Designing a nanobody against ribonuclease VapC

Target, ribonuclease VapC from a Nitrososphaerota archaeon: MKIFIDTSVLSDLKLPEVADEMVKRRLGADEFYLSAITHFQVLWGYSSAGLSAEKYERLLEVTEMGIAPVTRLDSEEAARMKPKRGDLLDALIAACVKRHDANIWTSDKDFLKFLPKARTRLV

Starting nanobody, numbered sequentially along the chain: QVQLQESGGGLVQPGGSLRLSCSASGSLSRVFVVGWYRQALGKQRELVANILFGLTINYIDSVKGRFTISRDNAKNMVYLQMNSLKPEDTAVYFCNAKAPSKGLNPGPPDYWGQGTQVTVSS

Predicted complex (target, then binder):
């Protein structure tokens, strides 16, 4: 199973119970990803604040997080979702999740606009 | 949409402590930066401390070691613990939250509380 992590869940990855679950899931051949869009959102937040993203990059390393590229197919699928202008990035992330036949972990209920509840773990 | 309300300000003697609280009416899990700013009379509003993505905590030099910012997502609360208070810490303190951009129009929304007064005097 591929599992995508949304920005809203990043700090939860440091919680012992979440870290333990991730280890158990990786032993069961699950893989964890950020979309390239999610990666961009985080890096842009740090650069806009004038702060080093070192702690974020360390978290990706420690959690063995992959970065999934955005593709032409993701653009086409996201356009078919007919997102409003305030949802463009979420639609692209959701398209990436769909293409990977993956689930997303998020505390943002707005992902239910683009993904079924069965693919969305609301934390 | 996030609405923020500060509390916990007041009058305190130098060396004293206060704990500021910021309650949110919407989910703080949707914001990527939470922080405290302050504005002294006749001065520009300045950053005091912030938390980025729950991963990076940053303080301005004048409060390092004395102030601690924290966040409780389950309670939708942001705190600023202020110890060893000095007269120069006297200001209105504002809670701030920034949401990640989800689209190209508009930019990231910035949410502000109304502020709480902190006065440090003998």
């Amino acid at each position: 199973m591929k599992i995508f992590i949304d920005t809203s869940v990043l700090s939860d990855l440091k919680l012992p119970e979440v870290a333990d679950e991730m280890v158990k899931r990786r032993l069961g051949a699950d893989e964890f990803y950020l979309s390239a869009i999610t990666h961009f959102q985080v890096l842009w937040g740090y650069s806009s604040a004038g702060l080093s993203a070192e702690k974020y990059e360390r978290l990706l390393e420690v959690t063995e997080m992959g970065i999934a590229p955005v593709t032409r197919l993701d653009s086409e699928e996201a356009a078919r979702m007919k997102p409003k202008r305030g949802d463009l990035l979420d639609a692209l992330i959701a398209a990436c999740v769909k293409r990977h036949d993956a689930n997303i972990w998020t505390s943002d209920k707005d992902f239910l606009k683009f993904l079924p509840k069965a693919r969305t773990r609301l934390v | 949409q996030v609405q923020l309300q500060e509390s916990g300000g007041g009058l305190v003697q130098p060396g004293g402590s206060l704990r500021l609280s910021c309650s949110a009416s919407g989910s703080l899990s949707r914001v990527f930066v939470v922080g405290w700013y302050r504005q002294a009379l006749g001065k520009q509003r300045e950053l005091v401390a912030n938390i980025l993505f729950g991963l990076t905590i940053n303080y301005i030099d004048s409060v390092k070691g004395r102030f601690t910012i924290s966040r409780d997502n389950a309670k939708n609360m942001v705190y600023l613990q202020m110890n060893s208070l000095k007269p120069e810490d006297t200001a209105v303190y504002f809670c701030n939250a920034k949401a990640p951009s989800k689209g190209l129009n508009p930019g990231p929304p910035d949410y502000w509380g109304q502020g709480t007064q902190v006065t440090v005097s003998s």

All structures here were computed, and every outcome is a prediction about binding rather than a measurement.

1. The first candidate changed the binder's Leu55 to Asn and Thr56 to Phe, both in CDR2. The modelled interface deteriorated sharply from that of the starting design, the first incumbent. Leu55 had rested against the target's Leu10, Lys14, Tyr56 and Leu59, while Thr56 hydrogen-bonded to its Tyr46. Asn is less hydrophobic and Phe lacks a hydroxyl, so either could explain why no reliable binding position emerged.

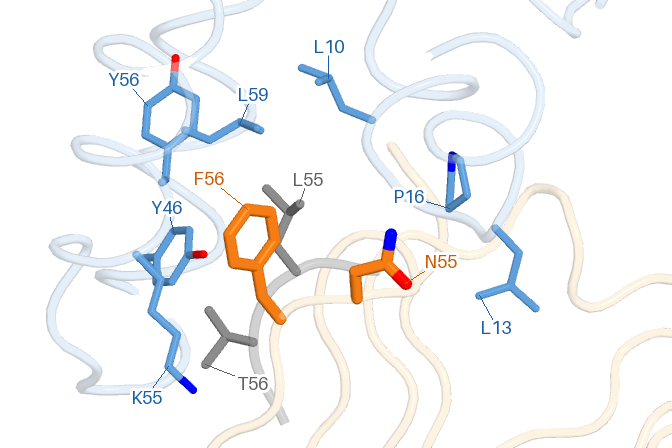
Leu55 to Asn and Thr56 to Phe near target Leu10, Tyr46, Tyr56 and Leu59, with old side chains gray, new ones orange and target residues blue. Throughout, dashed lines are the polar contacts of just the one model drawn; the description keeps to bonds found in a majority of the models.

2. With Ser29 to Tyr in CDR1 and Asn58 to Ile in CDR2, the modelled interface deteriorated greatly. Ser29 had hydrogen-bonded to the target's Ser107, and Asn58 had lain against its Leu51. The candidate could not be placed with confidence, leaving the effects of the bulky ring and the lost amide unresolved.

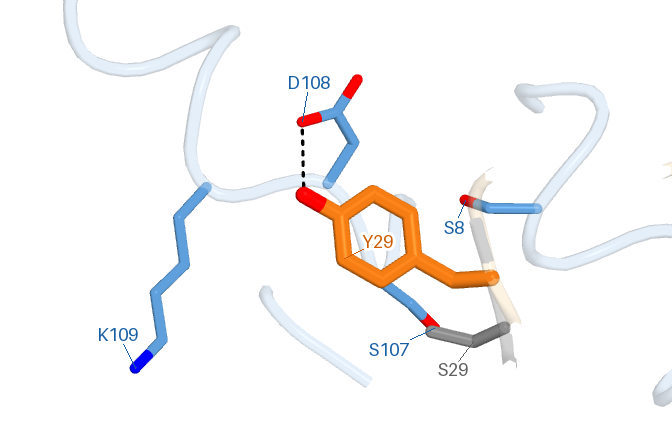
Ser29 to Tyr beside target Ser8, Ser107 and Asp108.

3. Arg30 to Thr in CDR1 was paired with Asn50 to Trp in CDR2, and the modelled interface deteriorated severely. Arg30 had formed salt bridges with the target's Asp108 and Asp110, whereas Asn50 only grazed its Leu51. Lost charge or added bulk may have been responsible, but the predicted complex was too uncertain to tell.

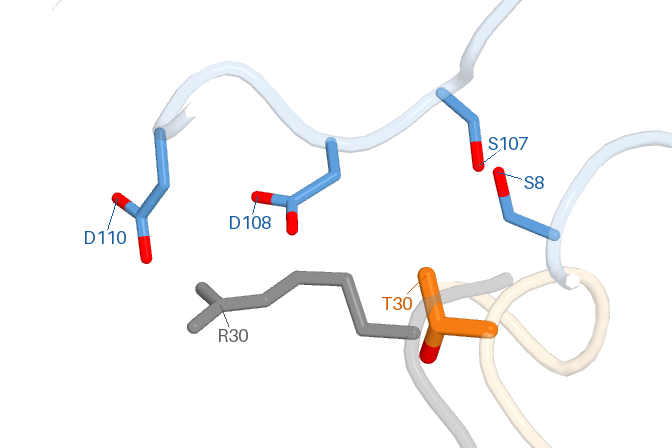
Arg30 to Thr near target Ser107, Asp108 and Asp110.

4. Phe53 to Ile and Gly54 to Arg, neighbours in CDR2, made the modelled interface deteriorate. The ring had nestled among the target's Thr7, Leu10, Val42, Gly45 and Tyr46, and the glycine backbone had hydrogen-bonded to its Lys14. No dependable pose remained. Ile may have filled the site poorly, or Arg may have crowded the loop.

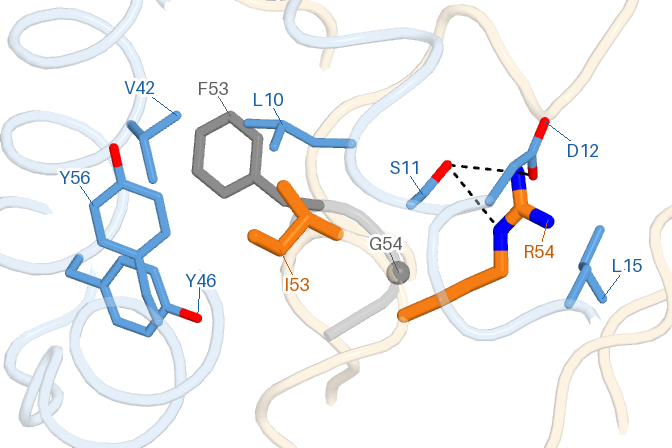
Phe53 to Ile and Gly54 to Arg near target Leu10, Val42 and Tyr46.

5. Phe53 to Thr was tested alone. The modelled interface deteriorated steeply, and the binder found no convincing placement. A small polar side chain probably could not cover the largely hydrophobic helical surface that the ring had occupied.

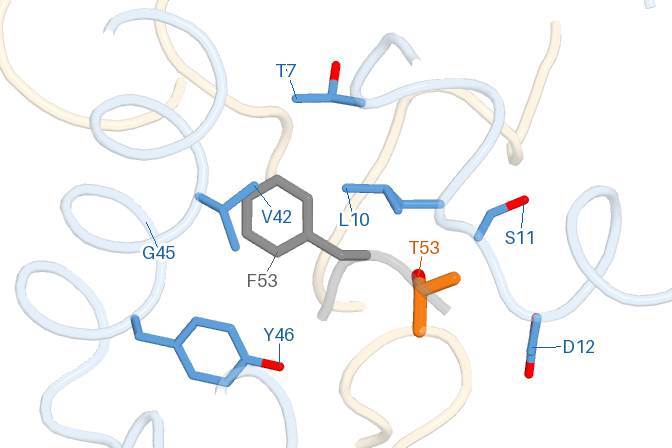
Phe53 to Thr among target Thr7, Leu10, Val42, Gly45 and Tyr46.

6. This candidate combined Ser29 to Ile and Val33 to Asn in CDR1. The modelled interface improved greatly, making it the incumbent. Neither new side chain touched the target consistently, and position 29 lost its hydrogen bond. The binder's Arg30, however, left the target's Asp108 and Asp110 for a salt bridge with Asp12 and hydrogen bonds to Ser107 and the Ser8 backbone. The benefit may have come indirectly, through loop shape.

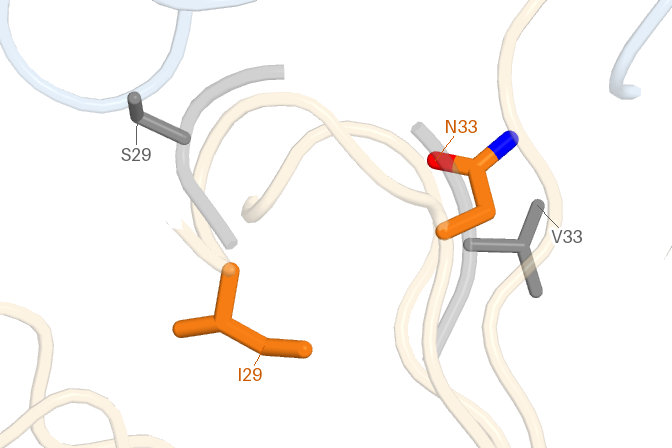
Ser29 to Ile and Val33 to Asn, with the old binder superimposed on the new pose.

7. Ile29 to Ser restored the original residue while keeping Asn33, and the modelled interface deteriorated. Neither residue at 29 made lasting contact, but the binder's Arg30 and Val31 lost their hold on the target's Ser107, with Val31 now meeting its Thr7. In this background, Ile seemed to help position its neighbours.

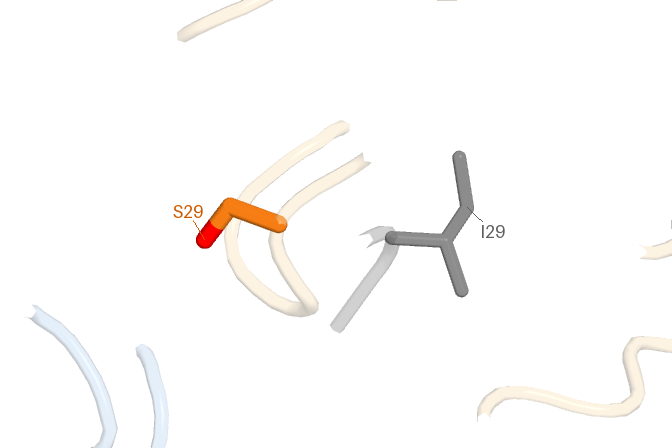
Ile29 to Ser, with no target residue near enough to draw.

8. When Ile29 to Ser was joined by Asp110 to Glu in the binder's CDR3, the modelled interface again deteriorated. Ser29 merely brushed the target's Ser107, and neither acid at binder position 110 engaged the target steadily. Arg30 lost its hydrogen bonds to the target's Ser8 and Ser107, echoing the disturbance from the serine alone.

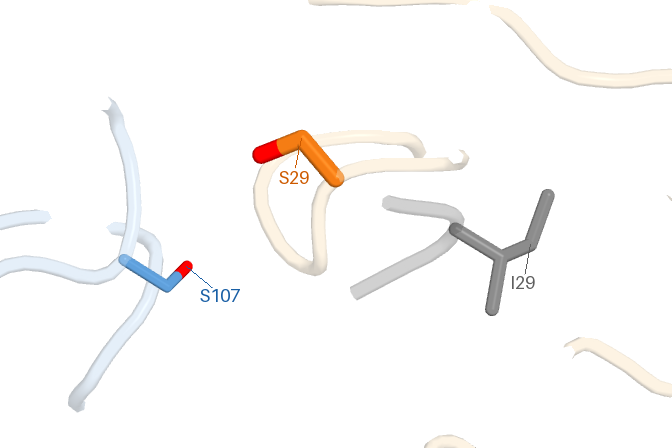
Ile29 to Ser beside target Ser107.

9. Thr56 to Val in CDR2 brought a large deterioration of the modelled interface, with no trustworthy pose. Val has nearly the shape of Thr but carries a methyl in place of the hydroxyl. The comparison suggests that the hydrogen bond to the target's Tyr46 mattered beyond the packing against it.

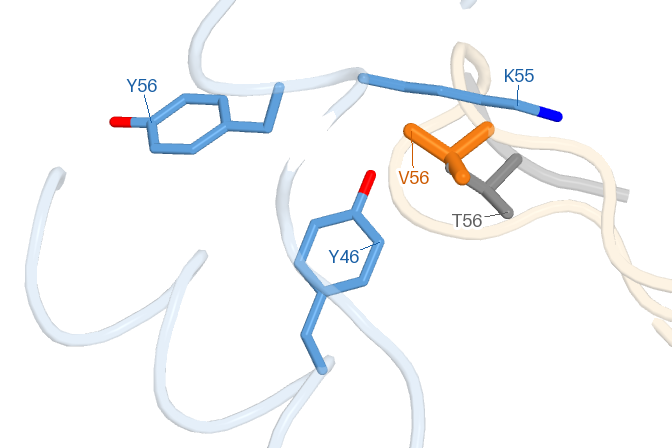
Thr56 to Val near target Tyr46, Lys55 and Tyr56.

10. After Arg30 to His in CDR1, the modelled interface deteriorated markedly. Arg had reached the target's Ser8, Asp12 and Ser107; the shorter, mostly neutral His only leaned on its Asp108. Binder residues Ile29, Phe32 and Leu52 gained packing, but Val31 lost some, and framework Arg71 lost its hydrogen bond to the target's Ser11. This arrangement apparently depended on arginine's reach or charge.

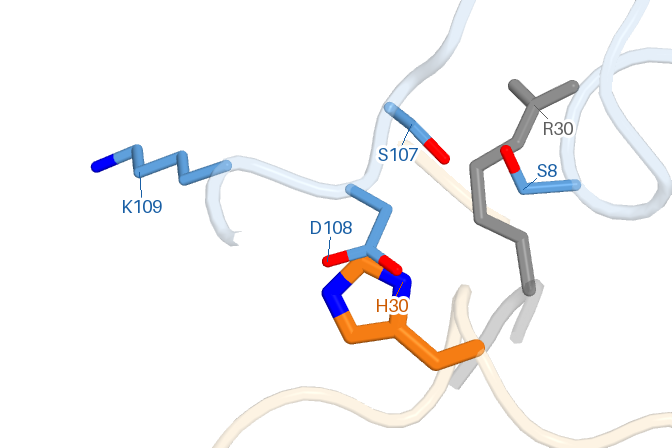
Arg30 to His near target Ser8, Ser107 and Asp108, with the old binder overlaid on the new pose.

11. Leu55 to Tyr in CDR2 came with Gly103 to Ser in CDR3. The modelled interface deteriorated badly, and the binder's placement became uncertain. Leu55 had fitted among the target's Leu10, Ser11, Lys14, Tyr56 and Leu59, while Gly103 skimmed the target loop around Gly86. Tyr may have been too large, or Ser may have restricted the backbone.

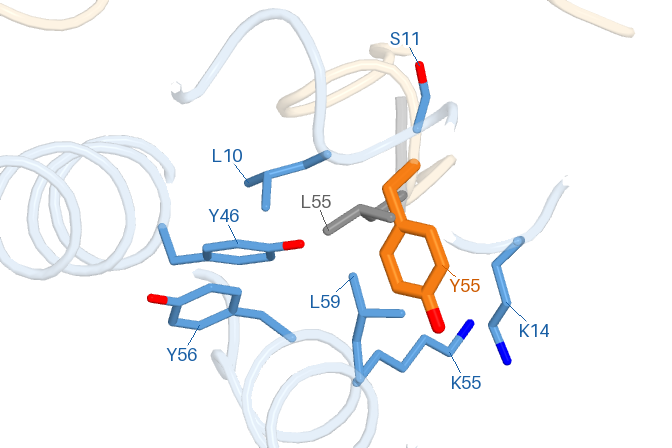
Leu55 to Tyr among target Leu10, Lys14, Tyr56 and Leu59.

12. Leu55 to Gln, on its own, made the modelled interface deteriorate heavily. No credible complex was predicted. Gln would put a polar amide against the target's Leu10 and Leu59. Taken with the Asn and Tyr candidates, this pointed to a site suited to a medium-sized aliphatic side chain.

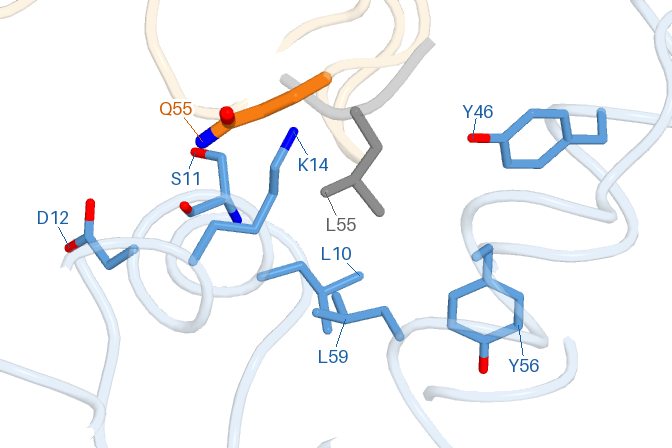
Leu55 to Gln near target Leu10, Tyr56 and Leu59, with the variant laid over the earlier pose.

13. With Asn105 to Pro in CDR3, the modelled interface deteriorated substantially. Asn had lightly touched the target's Arg85 and Gly86, and Pro kept only the Arg85 contact. In CDR1, Arg30 lost its hydrogen bonds to the target's Ser8 and Ser107, and Val31 slipped off Ser107. Proline's rigid backbone may have shifted the binder, since the local change explains little.

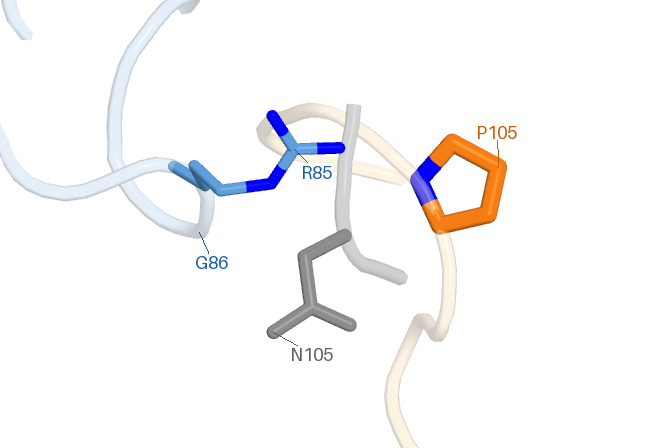
Asn105 to Pro beside target Arg85 and Gly86.

14. Pro100 to Leu and Asn105 to Asp were made together in CDR3. The modelled interface improved, and both mutations passed into the new incumbent. Pro had only skirted the target's Thr7 and Gln41, whereas Leu packed against Thr7. Asp105 settled onto the target's Gly86, where nearby Arg85 might favor a negative charge, although no salt bridge appeared. Neither mutation could be credited separately.

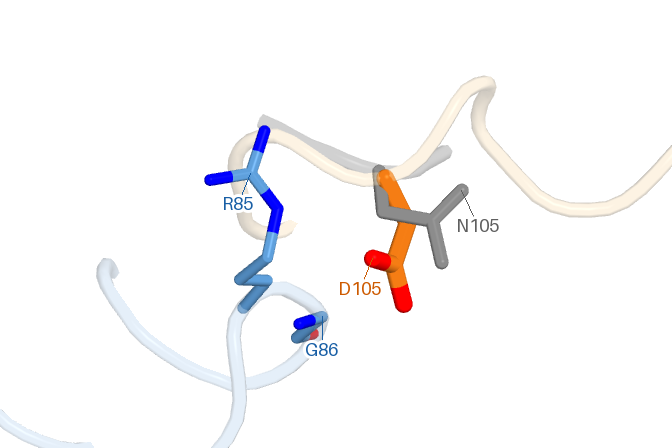
Asn105 to Asp beside target Arg85 and Gly86.

15. Phe53 to Tyr in CDR2, together with Leu104 to Trp in CDR3, led the modelled interface to deteriorate. Tyr kept the ring's packing and added a hydrogen bond to the backbone of the target's Gln41. Trp still touched the target's Leu88 but lost the packing and backbone hydrogen bond that Leu had made with Arg85. That loss may have outweighed the gain, though burying the Tyr hydroxyl could also have been costly.

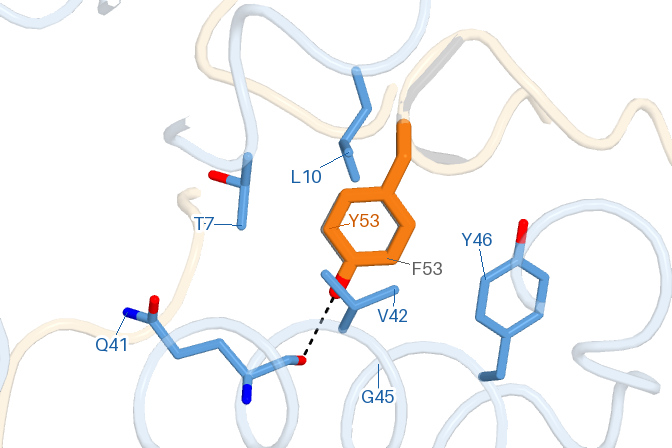
Phe53 to Tyr among target Thr7, Gln41, Val42, Gly45 and Tyr46.

16. Ile29 to Ser was tried again, now alongside the incumbent's Leu100 and Asp105. The modelled interface improved, and this candidate took over. Unlike Ile, Ser packed against the target's Asp108. The binder's Arg30 exchanged the target's Ser8, Asp12 and Ser107 for salt bridges with Asp90, Asp108 and Asp110. The same mutation had been unfavorable earlier, so its effect apparently depended on CDR3.

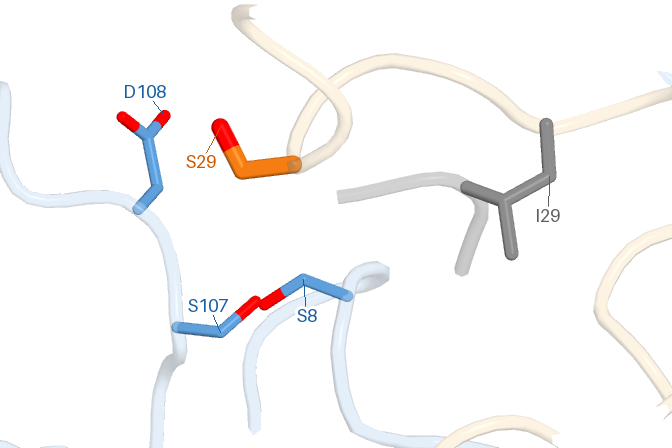
Ile29 to Ser near target Ser8, Ser107 and Asp108, with the old binder superimposed on the new pose.

17. Leu28 to Thr and Arg30 to His, both in CDR1, left the modelled interface essentially unchanged, and the incumbent stayed. Position 28 made no lasting contact either way. Arg30 had bonded to the target's Gly86 backbone and its Asp87, Asp90, Asp108 and Asp110; His only packed against Asp108 and hydrogen-bonded to it. The contacts did not explain why losing the salt bridges cost so little.

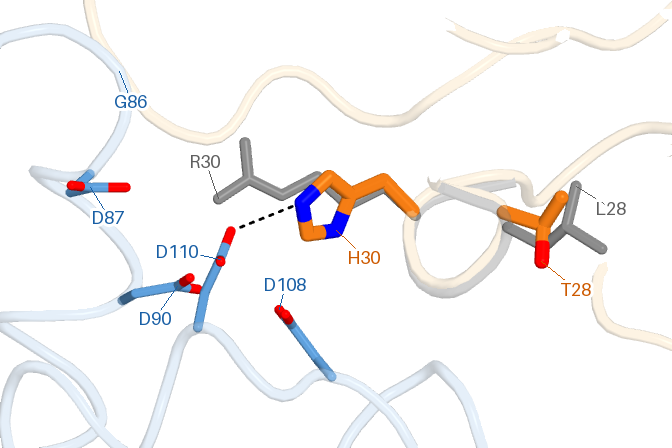
Arg30 to His and Leu28 to Thr, with target Gly86, Asp87, Asp90, Asp108 and Asp110.

The best design was candidate 16, whose confidently modelled interface was greatly improved over the start. It carried Val33 to Asn, Pro100 to Leu and Asn105 to Asp, with position 29 back at Ser.

Final nanobody: QVQLQESGGGLVQPGGSLRLSCSASGSLSRVFNVGWYRQALGKQRELVANILFGLTINYIDSVKGRFTISRDNAKNMVYLQMNSLKPEDTAVYFCNAKALSKGLDPGPPDYWGQGTQVTVSS

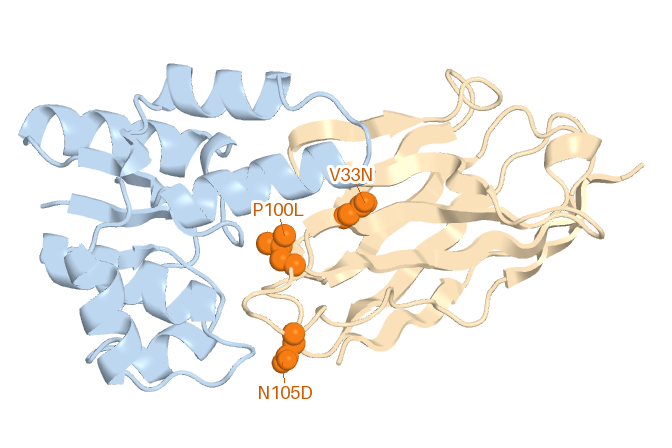
The final complex, with the target pale blue, the binder pale orange and side chains that differ from the start as orange spheres.

Against the target's helices, the predictions favored an aromatic Phe at binder position 53, an aliphatic Leu at 55 and the Thr56 hydroxyl directed at the target's Tyr46. Small or polar replacements for Phe53, amides at 55 and removal of that hydroxyl were disfavored.

In CDR3, they favored Leu100 by the target's Thr7, Gln41 and Trp44, together with Asp105. The binder's Lys102, never varied, paired with the target's Asp90 and Asp108, and Lys102 and Leu104 both made backbone hydrogen bonds to the target. Pro at 105 was disfavored, as was Trp104 combined with Tyr53.

In CDR1, the predictions favored keeping Asn33 and a long, positive Arg30 facing the target's aspartates, although His was tolerated alongside Thr28 in the final background. The choice at 29 depended on the rest of the binder, with Ser preferred once Leu100 and Asp105 were in place.